# Fitting a helical minibinder to a minor capsid protein

How does a small helical protein hold on to a surface made largely of strands and loops? The site in question, on a minor capsid protein from Pseudomonadota, mixes nonpolar side chains with charged groups and backbone that can accept or donate hydrogen bonds. A binder has to cover the greasy parts without stranding the polar ones.

Our target sequence is: MDLKPLIDKLAADGFGTFGADLFIFQMPPSPRQAILLRERLQGTPINHELPGYYRTIFQMVVRHASYLDGMALAKQVSAALEVNQEGTVIGPLTFNFIRPQTEPVGFPVSEGNLIEFSVFFDVCFTV

We start from this 63-residue minibinder: PRNLTPEEREELYDEMMMGVGRQLQEIMLALADPNGELSPEDFAELVRMQNAGRRAVIEYLNQ

Folding the sequences together gives this model.
């Protein structure tokens, strides 16, 4: 799945700038406050019976030094990514849905005493 | 679990680690001061618990 259209949406919504504090695939060690979108290592499954129709999972991670502020930001980013209306167009992709699997879950990181807030999303899109 | 595809194994790992994270999150909420901050000592203990949980998940998946 191409995650750049979703990053561009987050940038347009005011969550940051791609390459500075919005990232795909990996986050650099800085800045301390950052947002990452990544796909699973296995990529997007292909259903040969339904060409151009994709269903997969991607992960959102918010890195933050404060538990309360980080959780609030992760909830805001999760809400900004959510798509409940079928046929929503973002860049070259048409989404049937983007749904968070859970509320954000915080994972402590020993380096720098940061917390990574994670949400996995179920996604269905066509090209 | 012996008969998982690599994709199924990755999904189960993520699900089980989210469970570990939820348990740690409850502890973080109990330990955080009113500003939502944790002491460096509490942070280090939580990371040790997370590493123990991750190791248990990996052991389970390798059975």
């Amino acid at each position: 799945m191409d995650l750049k259209p979703l990053i561009d949406k987050l940038a347009a919504d005011g969550f940051g700038t791609f390459g500075a504090d919005l990232f795909i695939f990996q986050m650099p060690p800085s800045p301390r406050q950052a947002i990452l979108l990544r796909e699973r290592l296995q990529g997007t499954p292909i259903n040969h019976e339904l060409p151009g129709y994709y269903r997969t999972i991607f992960q959102m991670v918010v890195r933050h030094a404060s538990y309360l502020d980080g959780m609030a930001l992760a909830k805001q980013v999760s809400a900004a990514l959510e798509v409940n209306q079928e046929g929503t167009v973002i860049g070259p992709l048409t989404f049937n849905f983007i749904r968070p699997q859970t509320e954000p879950v915080g994972f402590p990181v020993s380096e720098g005493n940061l917390i990574e807030f994670s949400v996995f999303f179920d996604v269905c899109f066509t090209v | 679990p012996r008969n998982l595809t690599p994709e199924e194994r990755e999904e189960l790992y993520d699900e089980m680690m989210m469970g570990v994270g939820r348990q740690l999150q409850e502890i973080m909420l109990a330990l955080a001061d009113p500003n939502g901050e944790l002491s460096p000592e509490d942070f280090a203990e939580l990371v040790r618990m997370q590493n123990a949980g991750r190791r248990a998940v990996i052991e389970y998946l390798n059975q």

All the structures and binding effects we discuss are computed, and none is measured. Each round alters the current lead, meaning the best design so far, and is compared with it.

## Round 1: P34A

The binder's Pro34, in helix 1, only grazes the target's Leu68. P34A likely makes a tighter binder, and it becomes the current lead. Ala34 has no lasting target contact. Elsewhere, the binder's Asp14 gains packing against the target's Arg40, while its Gly36 loses a backbone hydrogen bond to the target's Tyr67. Alanine may suit the helix better, but the contacts don't explain the gain.

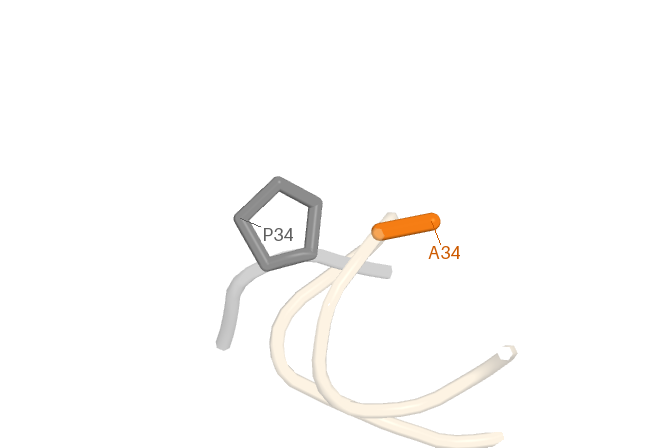
P34A, with no target residue near enough to draw; in close-ups, old side chains are gray, new ones orange and target residues blue. Each close-up shows one of several predicted models, with close polar atoms joined by dashes; the text counts only contacts that most of the models share.

## Round 2: M18I

Met18, in helix 1, lies across the target's strand residues Val105, Phe107, Ser118 and Phe120. The predicted effect of M18I is unfavorable, so methionine stays. Ile18 keeps the hydrophobic partners but misses Ser118, and Asp14 loses its packing on the target's Arg40. A shorter, branched side chain probably cannot span the patch.

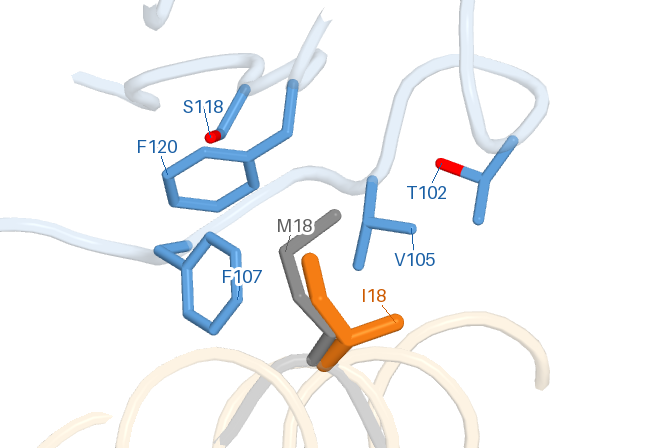
M18I beside the target's Val105, Phe107, Ser118 and Phe120.

## Round 3: L46D

Leu46, in helix 2, rests on the target's Pro108. When we model L46D, it appears to impair binding severely, and we set it aside. No reliable bound arrangement emerges. Pressing a carboxylate against a nonpolar proline ring would plausibly strip away water without offering a partner in return.

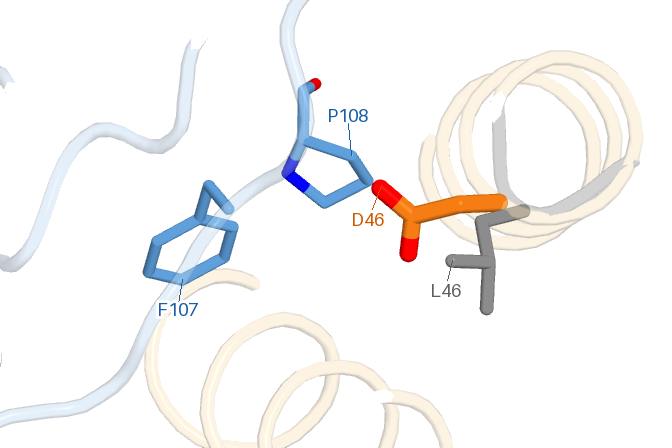
L46D, overlaid on the earlier pose, near the target's Phe107 and Pro108.

## Round 4: A32L

Ala32, in helix 1, touches Tyr67 on a target helix. Bearing A32L, the binder is predicted to bind much more strongly, and it takes the lead. Leu32 also meets Tyr67, presumably covering more of the ring. Within the binder, Leu24 picks up the target's Pro108, Phe43 lets go of it, and Met28 leaves Tyr67.

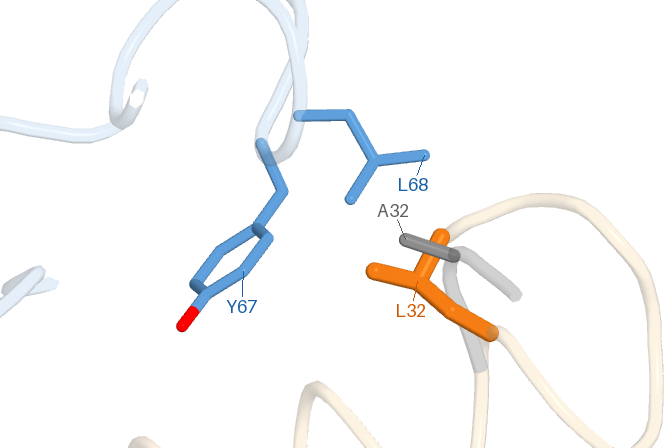
A32L beside the target's Tyr67 and Leu68.

## Round 5: M18Q and F43N

Met18 covers its strand patch, while Phe43, in helix 2, packs against the target's Asn113, Leu114 and Ile115. Together, M18Q and F43N likely make a far looser binder, and neither is kept. The model cannot place this variant with confidence. Polar amides probably serve these contacts poorly, though we cannot apportion the damage.

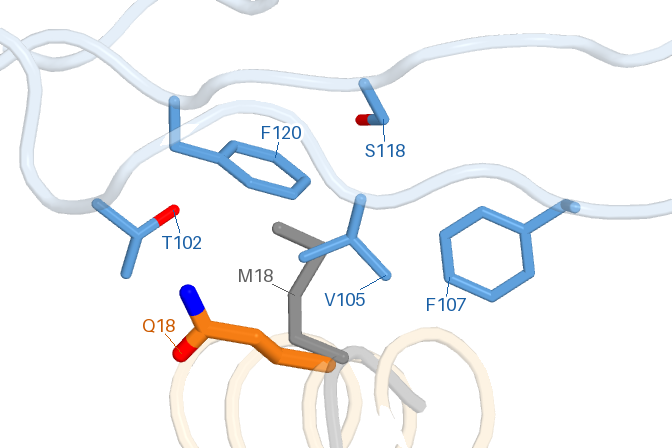
M18Q, overlaid on the earlier pose, near the target's Val105, Phe107, Ser118 and Phe120.

## Round 6: Q25M and M28K

In helix 1, Gln25 touches the target's Tyr67 and hydrogen-bonds to its Gly106 backbone, while Met28 contacts Gly106 and Ile115. The computed verdict on Q25M with M28K is strongly unfavorable, and the lead stands. The binder docks differently, with Met25 on the target's Phe107 and Pro108 and Lys28 on Phe107. The added charge may disrupt a nonpolar contact, but this pair alone cannot tell us.

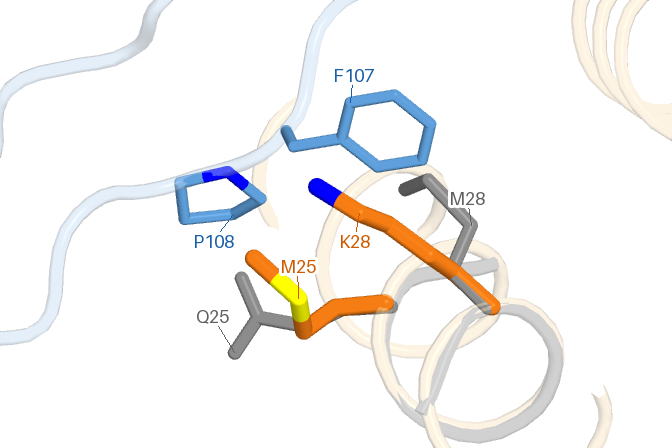
Q25M and M28K near the target's Phe107 and Pro108, with the old binder overlaid on the new pose.

## Round 7: D14Q

Asp14, in helix 1, lies against the target's Phe120. Modelled D14Q appears to weaken binding, so we retain aspartate. Gln14 still reaches Phe120, but the binder's Glu11 loses packing on the target's Arg40, and Met18 slips off Ser118. Negative charge may help here, since Asp14 forms a salt bridge with Arg40 in the starting design.

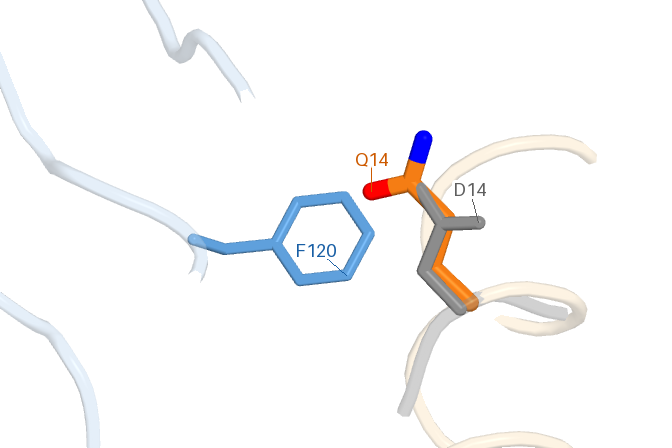
D14Q beside the target's Phe120.

## Round 8: P6E and V47I

Pro6, in helix 1, touches the target's Gln42, and Val47, in helix 2, contacts its Pro108, Val109 and Ser110. With P6E and V47I, predicted binding is essentially unchanged, and neither is adopted. Glu6 only brushes Gln42, while Ile47 keeps valine's partners, suggesting room for an extra carbon. The binder's Phe43 regains Pro108, and Gln25 moves its hydrogen bond from the target's Gly106 backbone to that of Pro104.

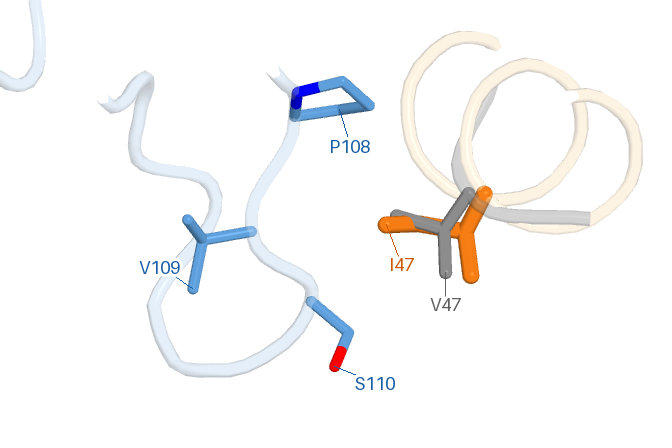
V47I beside the target's Pro108, Val109 and Ser110.

## Round 9: L32I

We return to Leu32, which sits on the target's Tyr67. L32I likely leaves the binder neither tighter nor looser, so leucine stays. Ile32 packs on the same tyrosine. Given the earlier gain over alanine, hydrophobic bulk seems to matter more here than branching.

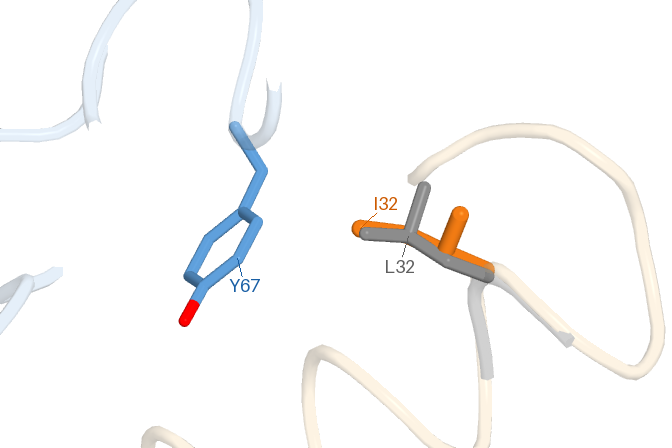
L32I beside the target's Tyr67.

## Round 10: M28K

Now M28K comes alone, replacing the methionine that contacts the target's Gly106 and Ile115. The prediction is sharply unfavorable, and we discard it. No dependable pose is found, probably because lysine brings a charge into a nonpolar contact. This substitution could by itself account for the loss in round 6.

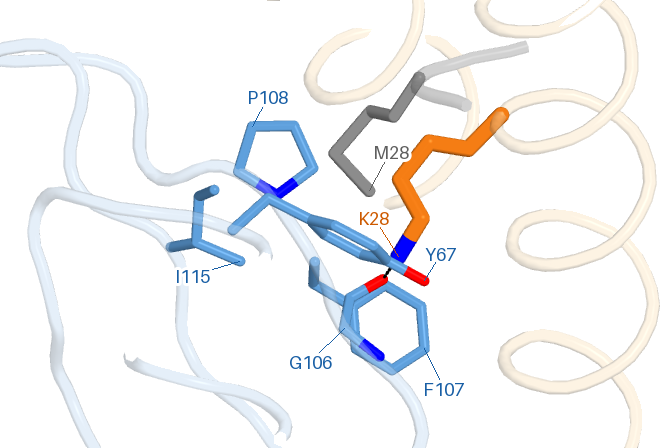
M28K near the target's Tyr67, Gly106, Pro108 and Ile115.

## Round 11: R22T

Arg22, in helix 1, leans on the target's Val105. In the model, R22T appears to impair binding, and arginine remains. Thr22 scarcely reaches Val105, and on the target's Pro108 the binder gains Phe43 but loses Leu24. Arginine's long carbon stem probably supplies packing that threonine is too short to match.

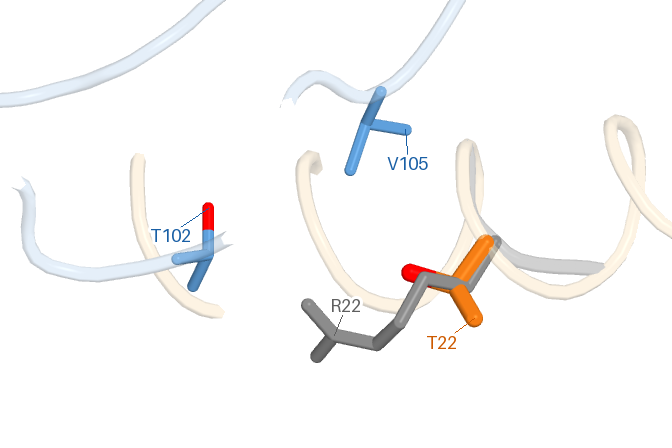
R22T near the target's Thr102 and Val105.

## Round 12: E10L and L38S

Glu10, in helix 1, packs on the target's loop residues Arg40 and Leu41 and hydrogen-bonds to the backbone of Leu41 and Gln42. The binder's loop residue Leu38 just brushes the target's Ile115. Carrying E10L and L38S, the binder is expected to bind far less strongly, so both are dropped. Its placement becomes uncertain. Leucine's side chain cannot make glutamate's hydrogen bonds, a plausible cause, though L38S may contribute.

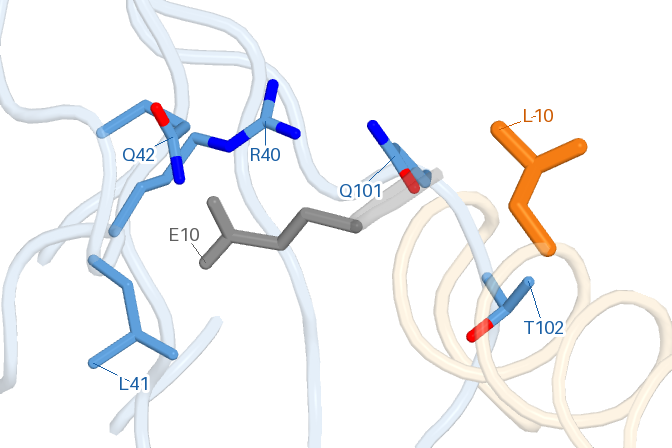
E10L, overlaid on the earlier pose, near the target's Arg40, Leu41 and Gln42.

## Round 13: M28Y and F43V

Met28 and Phe43 share the target's Ile115, with Met28 also touching Gly106 and Phe43 touching Asn113 and Leu114. M28Y with F43V likely gives a much looser binder, and the lead is unchanged. No convincing complex results. Tyrosine may crowd one position while valine underfills the other, but we cannot separate their effects.

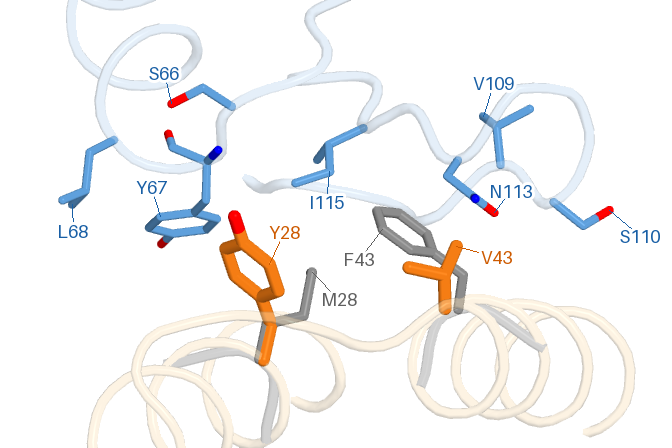
M28Y and F43V, overlaid on the earlier pose, near the target's Tyr67, Asn113 and Ile115.

## Round 14: L29Y

Leu29, in helix 1, also packs on the target's Tyr67. The computed effect of L29Y is highly unfavorable, so leucine stays. Tyr29 both packs against Tyr67 and hydrogen-bonds to it, but the binder's Met28 shifts onto Tyr67, abandoning Gly106 and Ile115. The new bond apparently fails to pay for disturbing a neighbor.

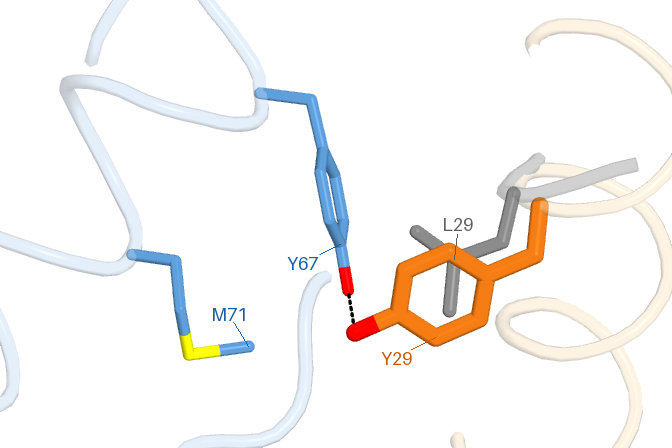
L29Y beside the target's Tyr67 and Met71.

## Round 15: E11G and F43L

Glu11, in helix 1, packs and forms a salt bridge with the target's Arg40, while Phe43 covers target residues Asn113 to Ile115. Modelled together, E11G and F43L appear to weaken binding greatly, and neither goes forward. The pose changes, leaving Gly11 without a stable contact and Leu43 on the target's Phe120. The lost charge, glycine's flexibility and the missing ring could each contribute.

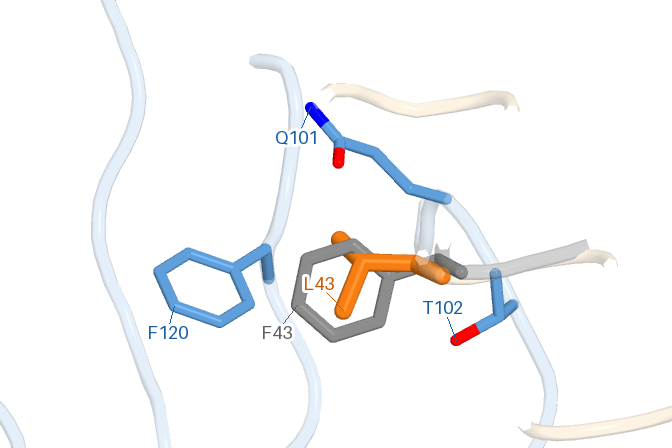
F43L near the target's Thr102 and Phe120, with the old binder overlaid on the new pose.

## Round 16: Q25M and P40S

Gln25 contacts the target's Tyr67 and hydrogen-bonds to its Gly106 backbone, while the binder's Pro40, in helix 2, hardly meets the target's Asn113. With Q25M and P40S, the binder is predicted to bind more strongly, and it becomes the current lead. Met25 packs across Tyr67, Val105 and Gly106, and Ser40 hydrogen-bonds to Asn113. Either could explain the gain.

Other binder residues adjust. Glu10 adds a backbone hydrogen bond to the target's Arg40 as Glu11 loses its salt bridge, Met28 trades Gly106 for Tyr67, and Phe43 recovers Pro108.

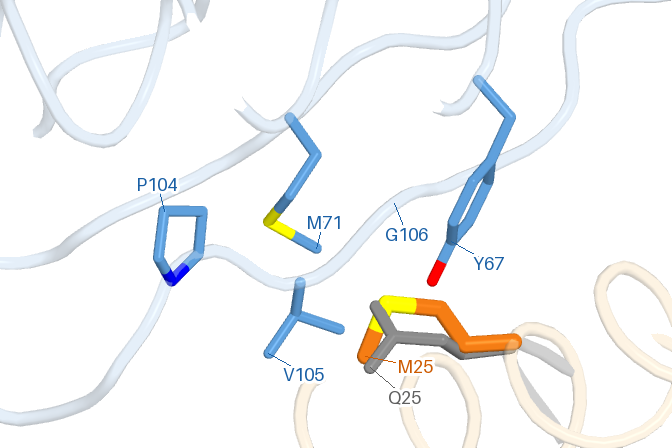
Q25M beside the target's Tyr67, Val105 and Gly106.

## Round 17: F43M

Phe43 now packs on the target's Pro108, Asn113, Leu114 and Ile115. F43M likely makes a far looser binder, so phenylalanine stays. The binder settles into another pose, with Met43 on the target's Val105 and Phe120. Hydrophobicity alone seems insufficient here, and the broad, rigid ring may help fix the binder's position.

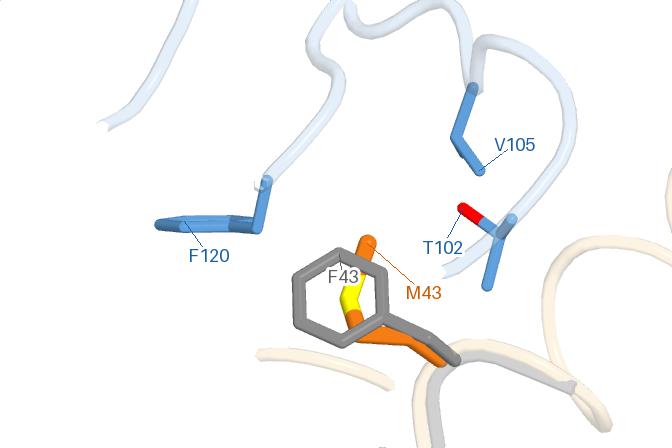
F43M near the target's Val105 and Phe120, with the old binder overlaid on the new pose.

## What this target wants from a binder

The best design comes from round 16 and carries Q25M, A32L, P34A and P40S. It is predicted to bind far better than the starting design, through a confidently modelled interface.

Its sequence is: PRNLTPEEREELYDEMMMGVGRQLMEIMLALLDANGELSSEDFAELVRMQNAGRRAVIEYLNQ

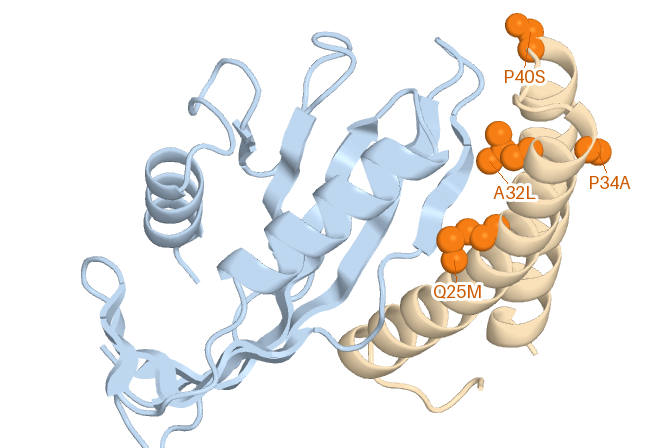
The final complex, with the target pale blue, the binder pale orange and side chains that differ from the start as orange spheres.

The predictions favor nonpolar cover for the target's Tyr67, supplied by the binder's Met25, Met28, Leu29 and a leucine or isoleucine at position 32. Along the target's strands, they favor long side chains, with Met18 spanning Val105, Phe107, Ser118 and Phe120, and Arg22 reaching Val105. The binder's Leu24, Phe43, Leu46 and Val47 surround the target's Pro108, with Phe43 extending to Ile115.

Polar groups belong where they have partners. The binder's Glu10 and Asp14 form salt bridges with the target's Arg40, and Glu10 also bonds to that loop's backbone. The binder's Ser40 hydrogen-bonds to Asn113, and its Gln50 to the Pro108 backbone, though neither is tested alone.

The predictions argue against lysine at binder position 28, aspartate at 46, tyrosine at 29, shorter side chains at 18 and 22, and removing the charge at 14. Above all, they favor keeping the ring of Phe43, since every variant without it fares far worse, including the one that changes nothing else.